# Fitting a Helical Minibinder to an NYN Domain

A protein surface that mixes oily and charged side chains poses a chemical problem: a binder must cover the oily ones without cutting the charges off from water and leaving them unpartnered. This site on an NYN domain-containing protein from Bacillales is such a surface, with valine, phenylalanine, leucine and methionine lying among acids, bases and amides.

Target sequence: MCKVHIFWDNSNIHIVGRNHVMKEFEPGEDQKLFRSYFKNLFLLAHRNRPIGSAYVVGSIPPPNSNLWDHVRRLGVTLELLERSASNKEVGVDQTLQVSMFREAAKNNGHDHTFVVLTGDGAGKKLGQGFLNDLELIKNMGFNVEVISWEHGTHKDLKGFAEDNGLFIPLEDFYYNVTFIKGKRRADESLDFSKITKLIVDEQNQ

The starting binder has 71 residues and meets the site with two helices.

Starting design: MSEEEVEEIYKEALEEFVELTEEFLKQLKKNKKEKKKDEKKYRKMLKALYKSMEKFIKAFEEYRKFFKEQQ

Modelled complex:
Amino acid sequence: MCKVHIFWDNSNIHIVGRNHVMKEFEPGEDQKLFRSYFKNLFLLAHRNRPIGSAYVVGSIPPPNSNLWDHVRRLGVTLELLERSASNKEVGVDQTLQVSMFREAAKNNGHDHTFVVLTGDGAGKKLGQGFLNDLELIKNMGFNVEVISWEHGTHKDLKGFAEDNGLFIPLEDFYYNVTFIKGKRRADESLDFSKITKLIVDEQNQ
Amino acid sequence: MSEEEVEEIYKEALEEFVELTEEFLKQLKKNKKEKKKDEKKYRKMLKALYKSMEKFIKAFEEYRKFFKEQQ
Repeated sequence: MCKVHIFWDNSNIHIVGRNHVMKEFEPGEDQKLFRSYFKNLFLLAHRNRPIGSAYVVGSIPPPNSNLWDHVRRLGVTLELLERSASNKEVGVDQTLQVSMFREAAKNNGHDHTFVVLTGDGAGKKLGQGFLNDLELIKNMGFNVEVISWEHGTHKDLKGFAEDNGLFIPLEDFYYNVTFIKGKRRADESLDFSKITKLIVDEQNQ
Repeated sequence: MSEEEVEEIYKEALEEFVELTEEFLKQLKKNKKEKKKDEKKYRKMLKALYKSMEKFIKAFEEYRKFFKEQQ
């Protein structure tokens, strides 16, 4: 069964949007009121394809929110991981890395797609960056997609996704995937036709 | 096992996995550029890489459990 597996660093998505992207779209708004709209970010990741698993780390809504209740009712393997309050840093990258390779070990790469929501692709002192992870995942036979703010995405990660899978810049969906608490609501109407690279990739299959 | 021992096992497993991943990806690029493949070397590298991946996953889960218990 063709399935999508979602690996989502919401701290990266939220912080880059709040600190660097919001000022381009809504200068003068209060960064403290800037929020990610999880429903549309999640919809953008799965795009109505069957979901095998979803791993969300970092700044996430409460585990019992209506969004996550809906996801659980689909029978999806869902793990919601907040950062530890302790000073001992098992990084968000390693948490997602382990989840990615655990899913890769469970599944035949044929017909499975790994969707990663982060812009951080560089190597780190204690770990391998997401670029090397996705290169390996692709070599194992999986389809790969990256969804992130283009402004904050490492150039090599973006280039790899464009050349070997799909890159979706969140800027094209800024007003759909963000809101300003108490001032502007997220626009619920996602338009997938804005993802022109997807059509080209299907034709080249 | 002590926290220090678990942490050291995790760090070593992670470093090994990173090194083997980098070596494997370099070999893939070399094979593509030279249009030839040493099948025995490729299979050996891949086997070592998958073993290191499994070891890394296990070491991370043990290390993570240790800190969850302190919460």

Every structure and outcome here is a computed prediction, with nothing measured at the bench. Each step mutates the binder and is compared with the current lead, initially the starting design. Mutations come in pairs, so their individual roles can only be inferred.

## Step 1: Y50I and F60M

Problem: What happens when two aromatics on the binder's second helix become isoleucine and methionine?

Solution: The pair is predicted to weaken binding. In the lead, Y50 rests against target M140, while F60 covers target Q94, T95 and V98. The variant cannot be placed reliably, perhaps because both replacements, though hydrophobic, lack a broad, flat face.

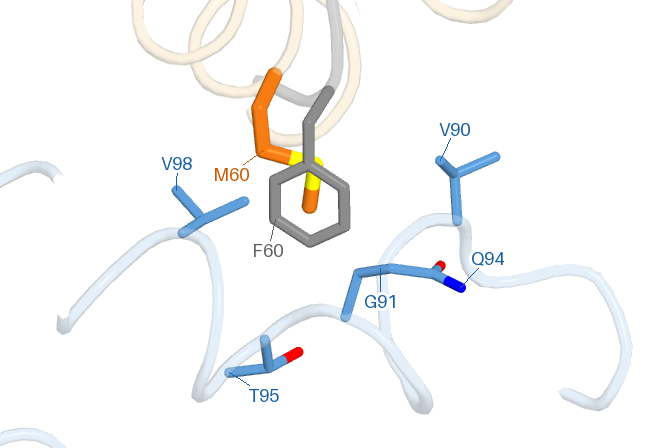
F60M near target V90, Q94, T95 and V98, with the old side chain gray, the new one orange and target residues blue. Here and below, any dashes link polar atoms that lie close in one sampled model; the discussion ignores those that don't recur across predictions.

## Step 2: L28Q and E61Q

Problem: How does glutamine fare in place of a leucine and a glutamate?

Solution: These mutations are expected to hurt. Binder L28 lies against target N139, and binder E61 forms a salt bridge with target R102. The new binding mode is uncertain, but glutamine is more polar than leucine and has no charge to offer an arginine.

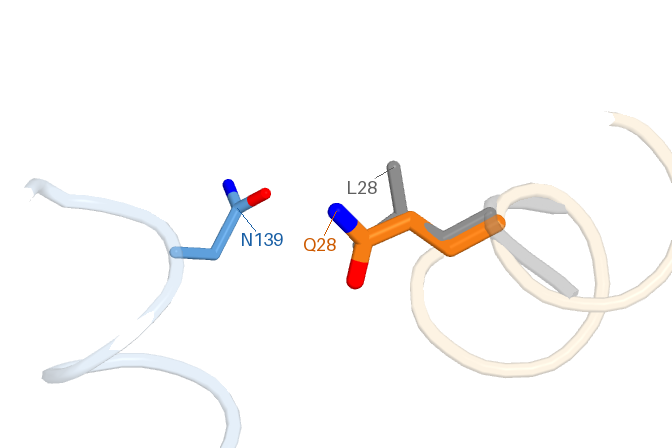
L28Q beside target N139, overlaid on the earlier design's pose.

## Step 3: F60H and Q70A

Problem: What follows from histidine at position 60 and alanine in the binder's tail?

Solution: Predicted binding weakens, and no dependable pose emerges. Binder Q70 has no lasting target contact to lose, so suspicion falls on F60H. Histidine's smaller, polar ring may be a poor cover for target V98.

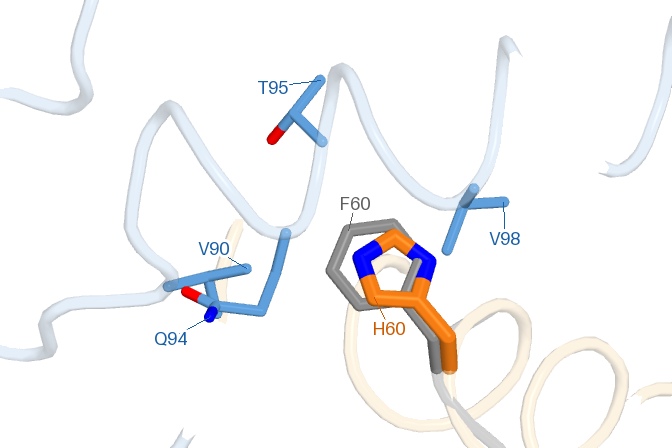
F60H near target V90, Q94, T95 and V98, overlaid on the earlier design's pose.

## Step 4: Y42A and L49I

Problem: How does the second helix respond to trimming a tyrosine and swapping leucine for its isomer?

Solution: The combination is expected to hurt. Binder Y42 only grazes target N139, whereas binder L49 sits against target L136. Isoleucine branches closer to the backbone and might fit less well, though the variant's position is too uncertain to tell.

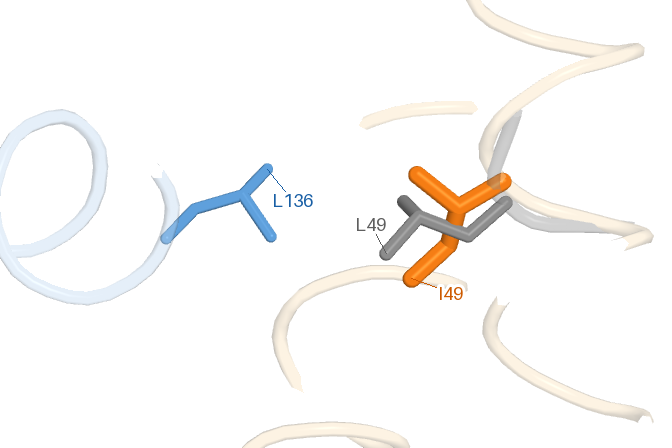
L49I beside target L136, overlaid on the earlier design's pose.

## Step 5: E3V and E61P

Problem: What if two glutamates become valine and proline?

Solution: This is predicted to weaken binding, with the pose left unresolved. The mutations remove the acids that pair binder E3 with target K88 and binder E61 with target R102. Proline also lacks a backbone NH and may distort the second helix.

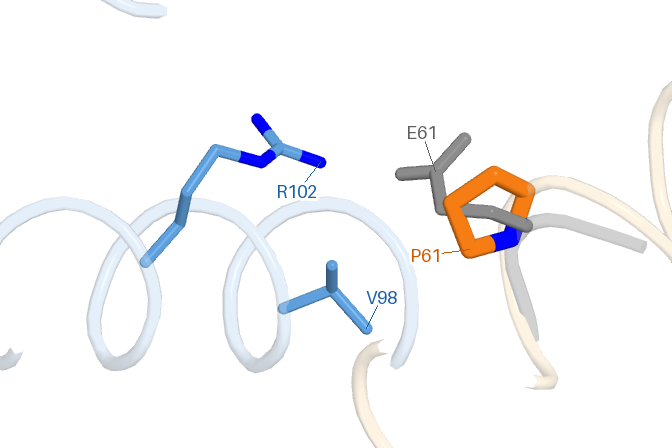
E61P near target V98 and R102, overlaid on the earlier design's pose.

## Step 6: E22I and M53K

Problem: What comes of removing a charge from the first helix and adding one to the second?

Solution: The exchange is expected to hurt. Binder E22 only brushes target N132, but binder M53 leans on the ring of target F101. The variant has no clear placement; one plausible cost is pulling lysine's charge out of water into oily surroundings.

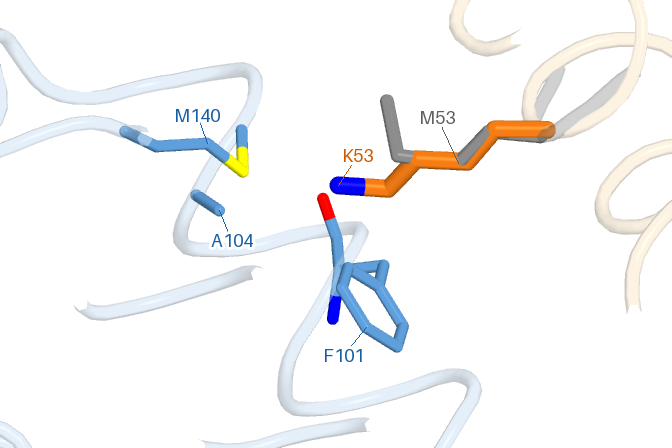
M53K near target F101, A104 and M140, overlaid on the earlier design's pose.

## Step 7: L25K and F56L

Problem: How do a lysine at position 25 and a leucine at 56 perform?

Solution: Together they are predicted to weaken binding. Binder L25 nestles against target N132 and E135, and binder F56 against target V98. Lysine could in principle pair with that glutamate, but no trustworthy pose supports this, and both mutations give up hydrophobic surface.

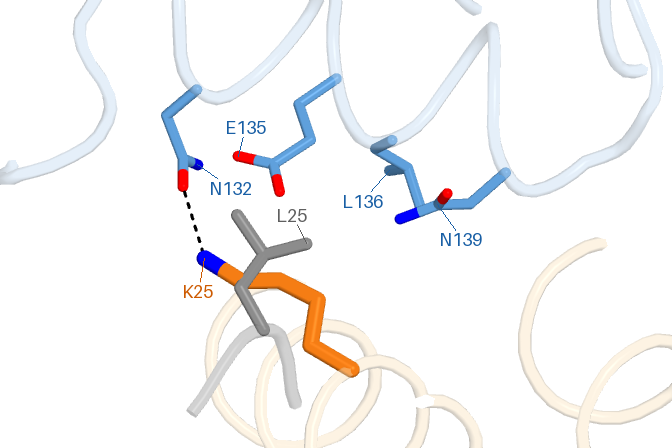
L25K among target N132, E135, L136 and N139.

## Step 8: E22Q and F60M

Problem: What does methionine at 60 do alongside an amide at 22?

Solution: This pairing is expected to hurt, and its binding mode is unclear. Binder E22 has only a glancing contact with target N132. Since F60M also appears in step 1, losing the ring over target Q94, T95 and V98 is the likelier cause.

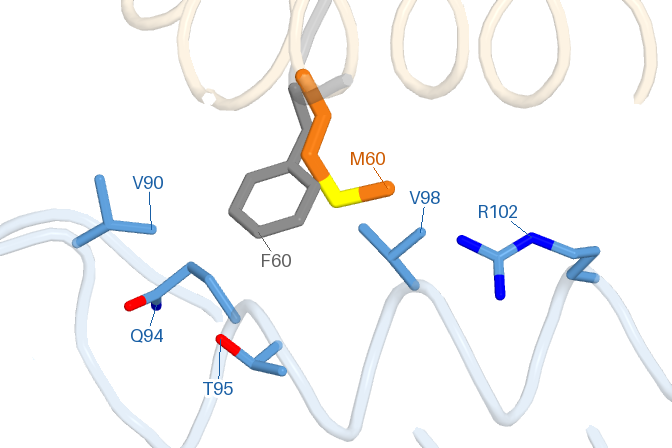
F60M near target V90, Q94, T95, V98 and R102, overlaid on the earlier design's pose.

## Step 9: T21S and F60Y

Problem: What is the effect of removing one methyl group and adding one hydroxyl?

Solution: Binding is predicted to weaken. Serine offers less surface than binder T21, which touches target Q128. Tyrosine keeps the ring at 60, but its hydroxyl needs room and a polar partner. Without a reliable pose, neither explanation can be checked.

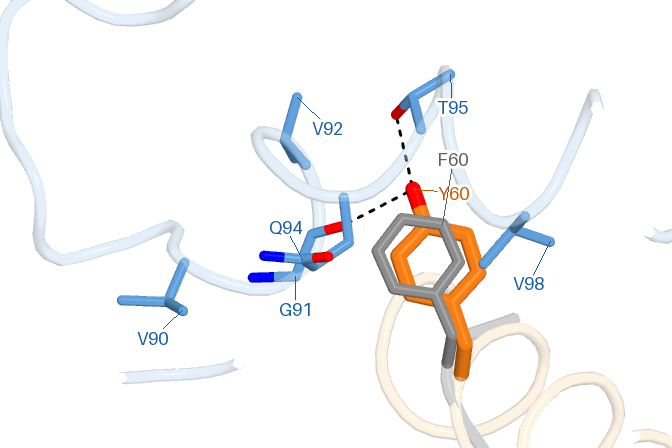
F60Y near target V90, Q94, T95 and V98.

## Step 10: L49S and Y63K

Problem: How does the second helix fare with serine and lysine at these positions?

Solution: The mutations are expected to hurt. Binder L49 and Y63 cover target L136 and V90, respectively. The variant finds no convincing placement, plausibly because a small polar group and a charged one make poor partners for those hydrocarbon side chains.

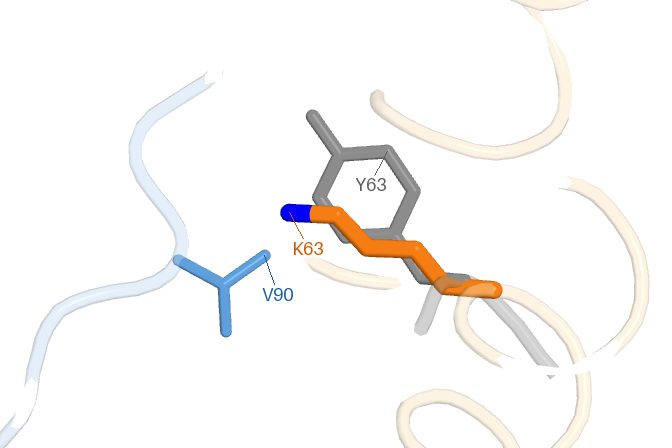
Y63K beside target V90, overlaid on the earlier design's pose.

## Step 11: L14A and L28F

Problem: What if one leucine on the first helix shrinks while another grows?

Solution: The result is predicted to weaken binding, and the pose is uncertain. Alanine probably cannot match binder L14's reach to target L126 and G127, while phenylalanine at 28 may crowd target N139.

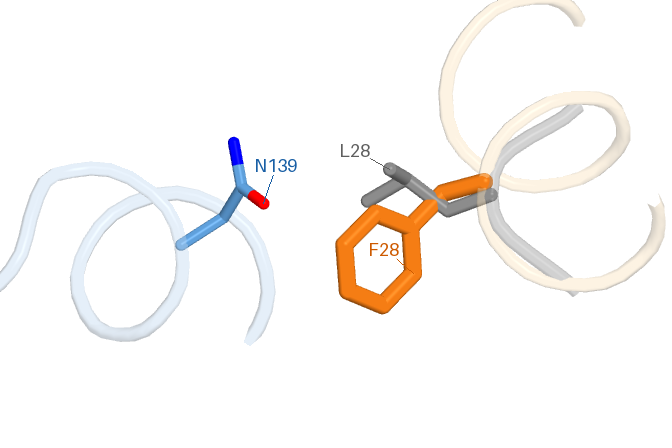
L28F beside target N139, overlaid on the earlier design's pose.

## Step 12: Y42A and F60L

Problem: What happens when two rings give way to alanine and leucine?

Solution: This change is expected to hurt. It gives up binder Y42's faint contact with target N139 and the phenyl ring over target Q94, T95 and V98. No settled pose results, and hydrophobicity alone may be insufficient at 60. The starting design remains the current lead.

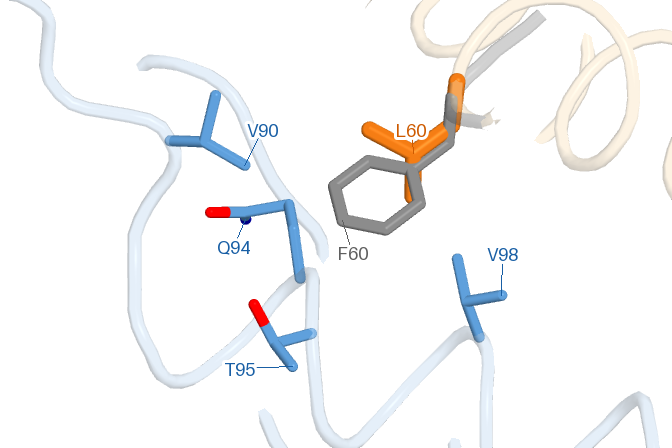
F60L near target V90, Q94, T95 and V98, overlaid on the earlier design's pose.

## Step 13: T21R and K29R

Problem: What do two arginines on the first helix do?

Solution: They are predicted to strengthen binding greatly. Binder T21 touches target Q128 in the old design; R21 instead lies along target N132 and forms a salt bridge with D133. Binder K29 has no persistent contact, but R29 hydrogen-bonds to target N132 and pairs with E135.

Arginine's long reach and broad, positively charged tip seem well suited to this acidic patch. Elsewhere, binder Y42 gains a hydrogen bond to target N139, and binder F56 meets target Q97. Both mutations carry forward in the new lead, and they share the credit.

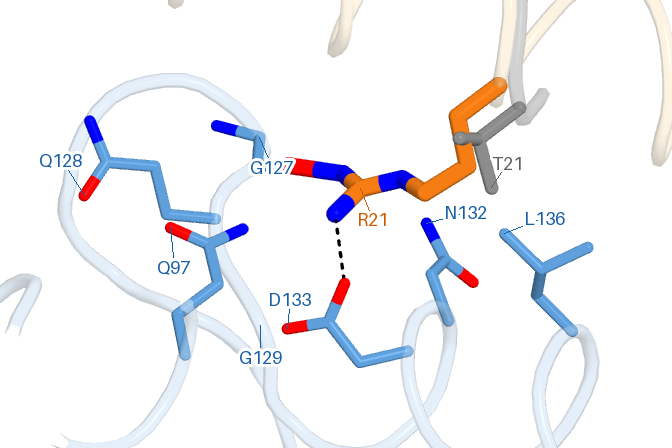
T21R near target Q128, N132, D133 and L136.

## Step 14: E61Q and Q71K

Problem: How does the current lead respond to glutamine at 61 and a terminal lysine?

Solution: The pair is expected to hurt. Binder position 71 makes no sustained target contact either way, while the salt bridge from 61 to target R102 fades to a light touch. That loss apparently outweighs new packing of binder E7 on target K88 and binder I57 on target R102, plus relief of a like-charge encounter between binder R64 and that arginine.

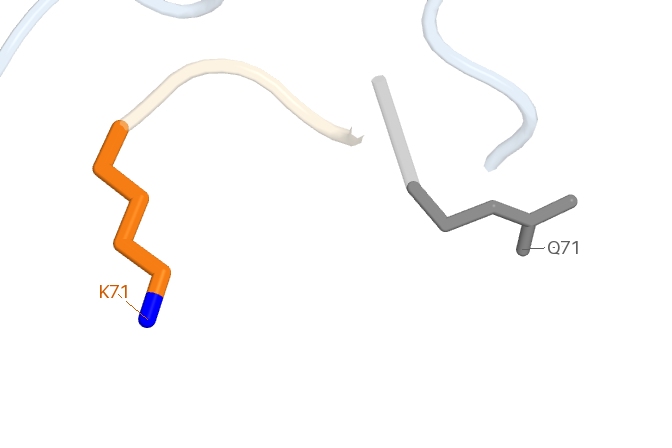
Q71K, with the old binder overlaid on the new pose and no target residue close enough to draw.

## Step 15: L25I and F60L

Problem: What comes of two swaps that each keep a hydrophobic side chain?

Solution: They are predicted to weaken binding sharply, and the variant can no longer be placed with confidence. Binder L25 adjoins target N132 and E135, which the new arginines engage, and binder F60 covers the patch around target V98. Reshaping both may unsettle both helices at once.

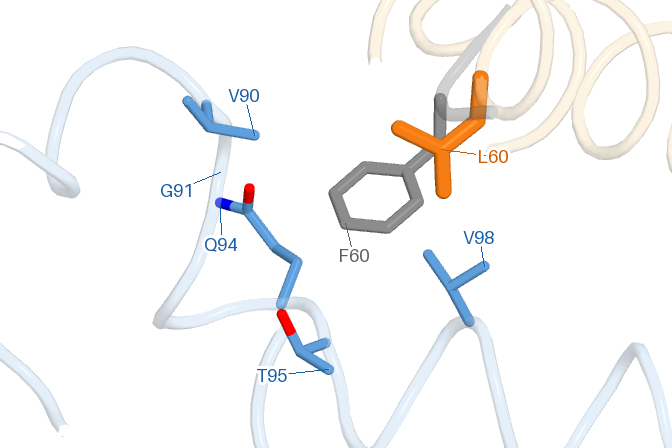
F60L near target V90, Q94, T95 and V98.

## Step 16: L46Y and E61D

Problem: What happens with a tyrosine at 46 and a shorter acid at 61?

Solution: These mutations are expected to help. Binder L46 has no regular target contact, whereas Y46 skims target N139 and M140. Binder D61 keeps the salt bridge to target R102, and binder I57 now packs against that arginine too, although binder E3 loses its bridge to target K88.

The shorter acid may allow a snugger fit, but the contacts do not reveal which mutation matters more. Both are kept in the new lead.

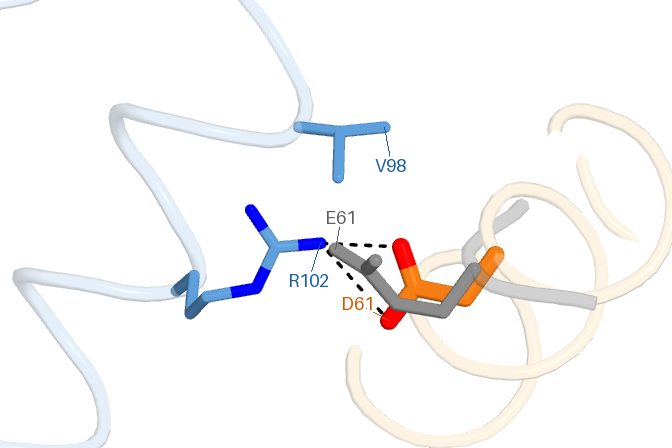
E61D near target V98 and R102.

## Step 17: E7K and F60M

Problem: How does a charge reversal at 7 combine with methionine at 60?

Solution: The combination is predicted to weaken binding. Binder E7 sits near the like charge of target E89, and K7 turns that into a salt bridge. However, binder M60 loses target T95 while retaining V90, Q94 and V98, and binder I57 slips off target R102. The lost packing seems to cost more than the bridge provides.

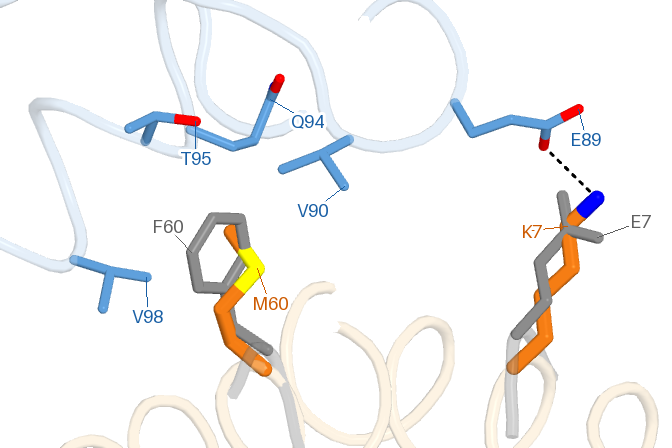
F60M and E7K near target E89, V90, Q94, T95 and V98.

## Step 18: E22D and I57V

Problem: What if two side chains each lose one carbon?

Solution: Predicted binding is essentially unchanged. Binder D22 keeps the hydrogen bond that E22 makes to target N132 in the current lead, and V57, like I57, contacts target V98, F101 and R102. Binder M53 gains target A105 and M140, while binder F67 loses target V90, changes that may offset each other. Neither mutation is carried forward.

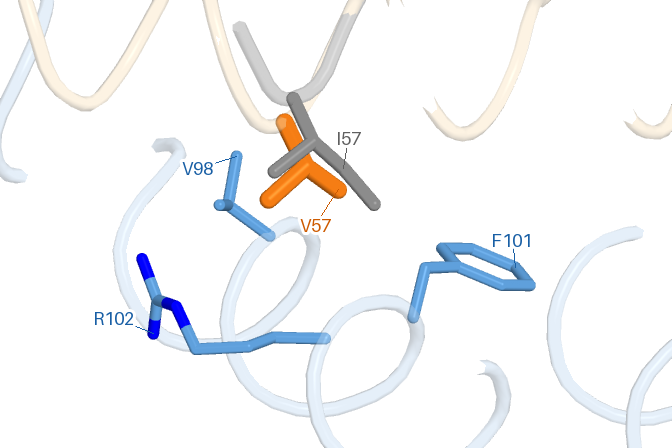
I57V near target V98, F101 and R102.

## What this target wants from a binder

The best design comes from step 16 and carries T21R, K29R, L46Y and E61D. It is predicted to bind far more strongly than the start, with a confidently modelled interface.

Final design: MSEEEVEEIYKEALEEFVELREEFLKQLRKNKKEKKKDEKKYRKMYKALYKSMEKFIKAFDEYRKFFKEQQ

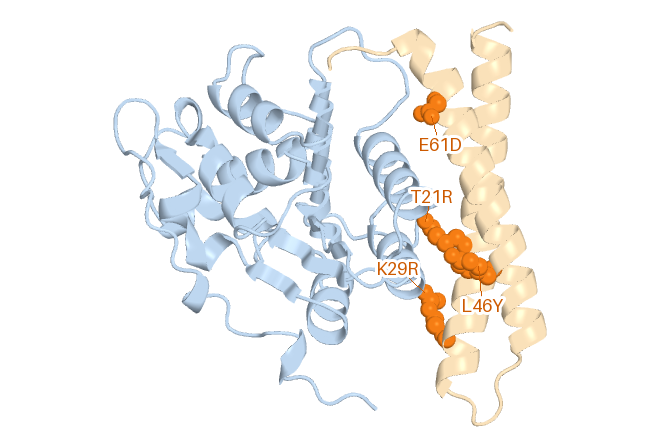
The final complex, with the target pale blue, the binder pale orange and the side chains that differ from the start as orange spheres.

The predictions favor a hydrophobic center. Binder F17, F24, L25 and L49 gather around target L136; binder F17, M53 and I57 meet target F101; and binder Y50 covers target M140. Binder F56 and F60 lie over target V98, with Y63 and F67 reaching target V90. Phenylalanine looks especially worth keeping at 60: every variant replacing it is predicted to bind more weakly, though each also carries another mutation. Valine appears tolerable at 57.

Around that center, the predictions favor matched polar groups: arginines at binder positions 21 and 29 for target D133 and E135, and an acid at 61 for target R102. Either acid at binder position 22 can hydrogen-bond to target N132, while binder Y42 and L28 suit target N139. Tyrosine at 46 accompanies a predicted gain despite making only light contact.

The models argue against neutralizing binder position 61, putting polar or charged groups in the hydrophobic center, and giving up close packing there in exchange for a salt bridge at the edge.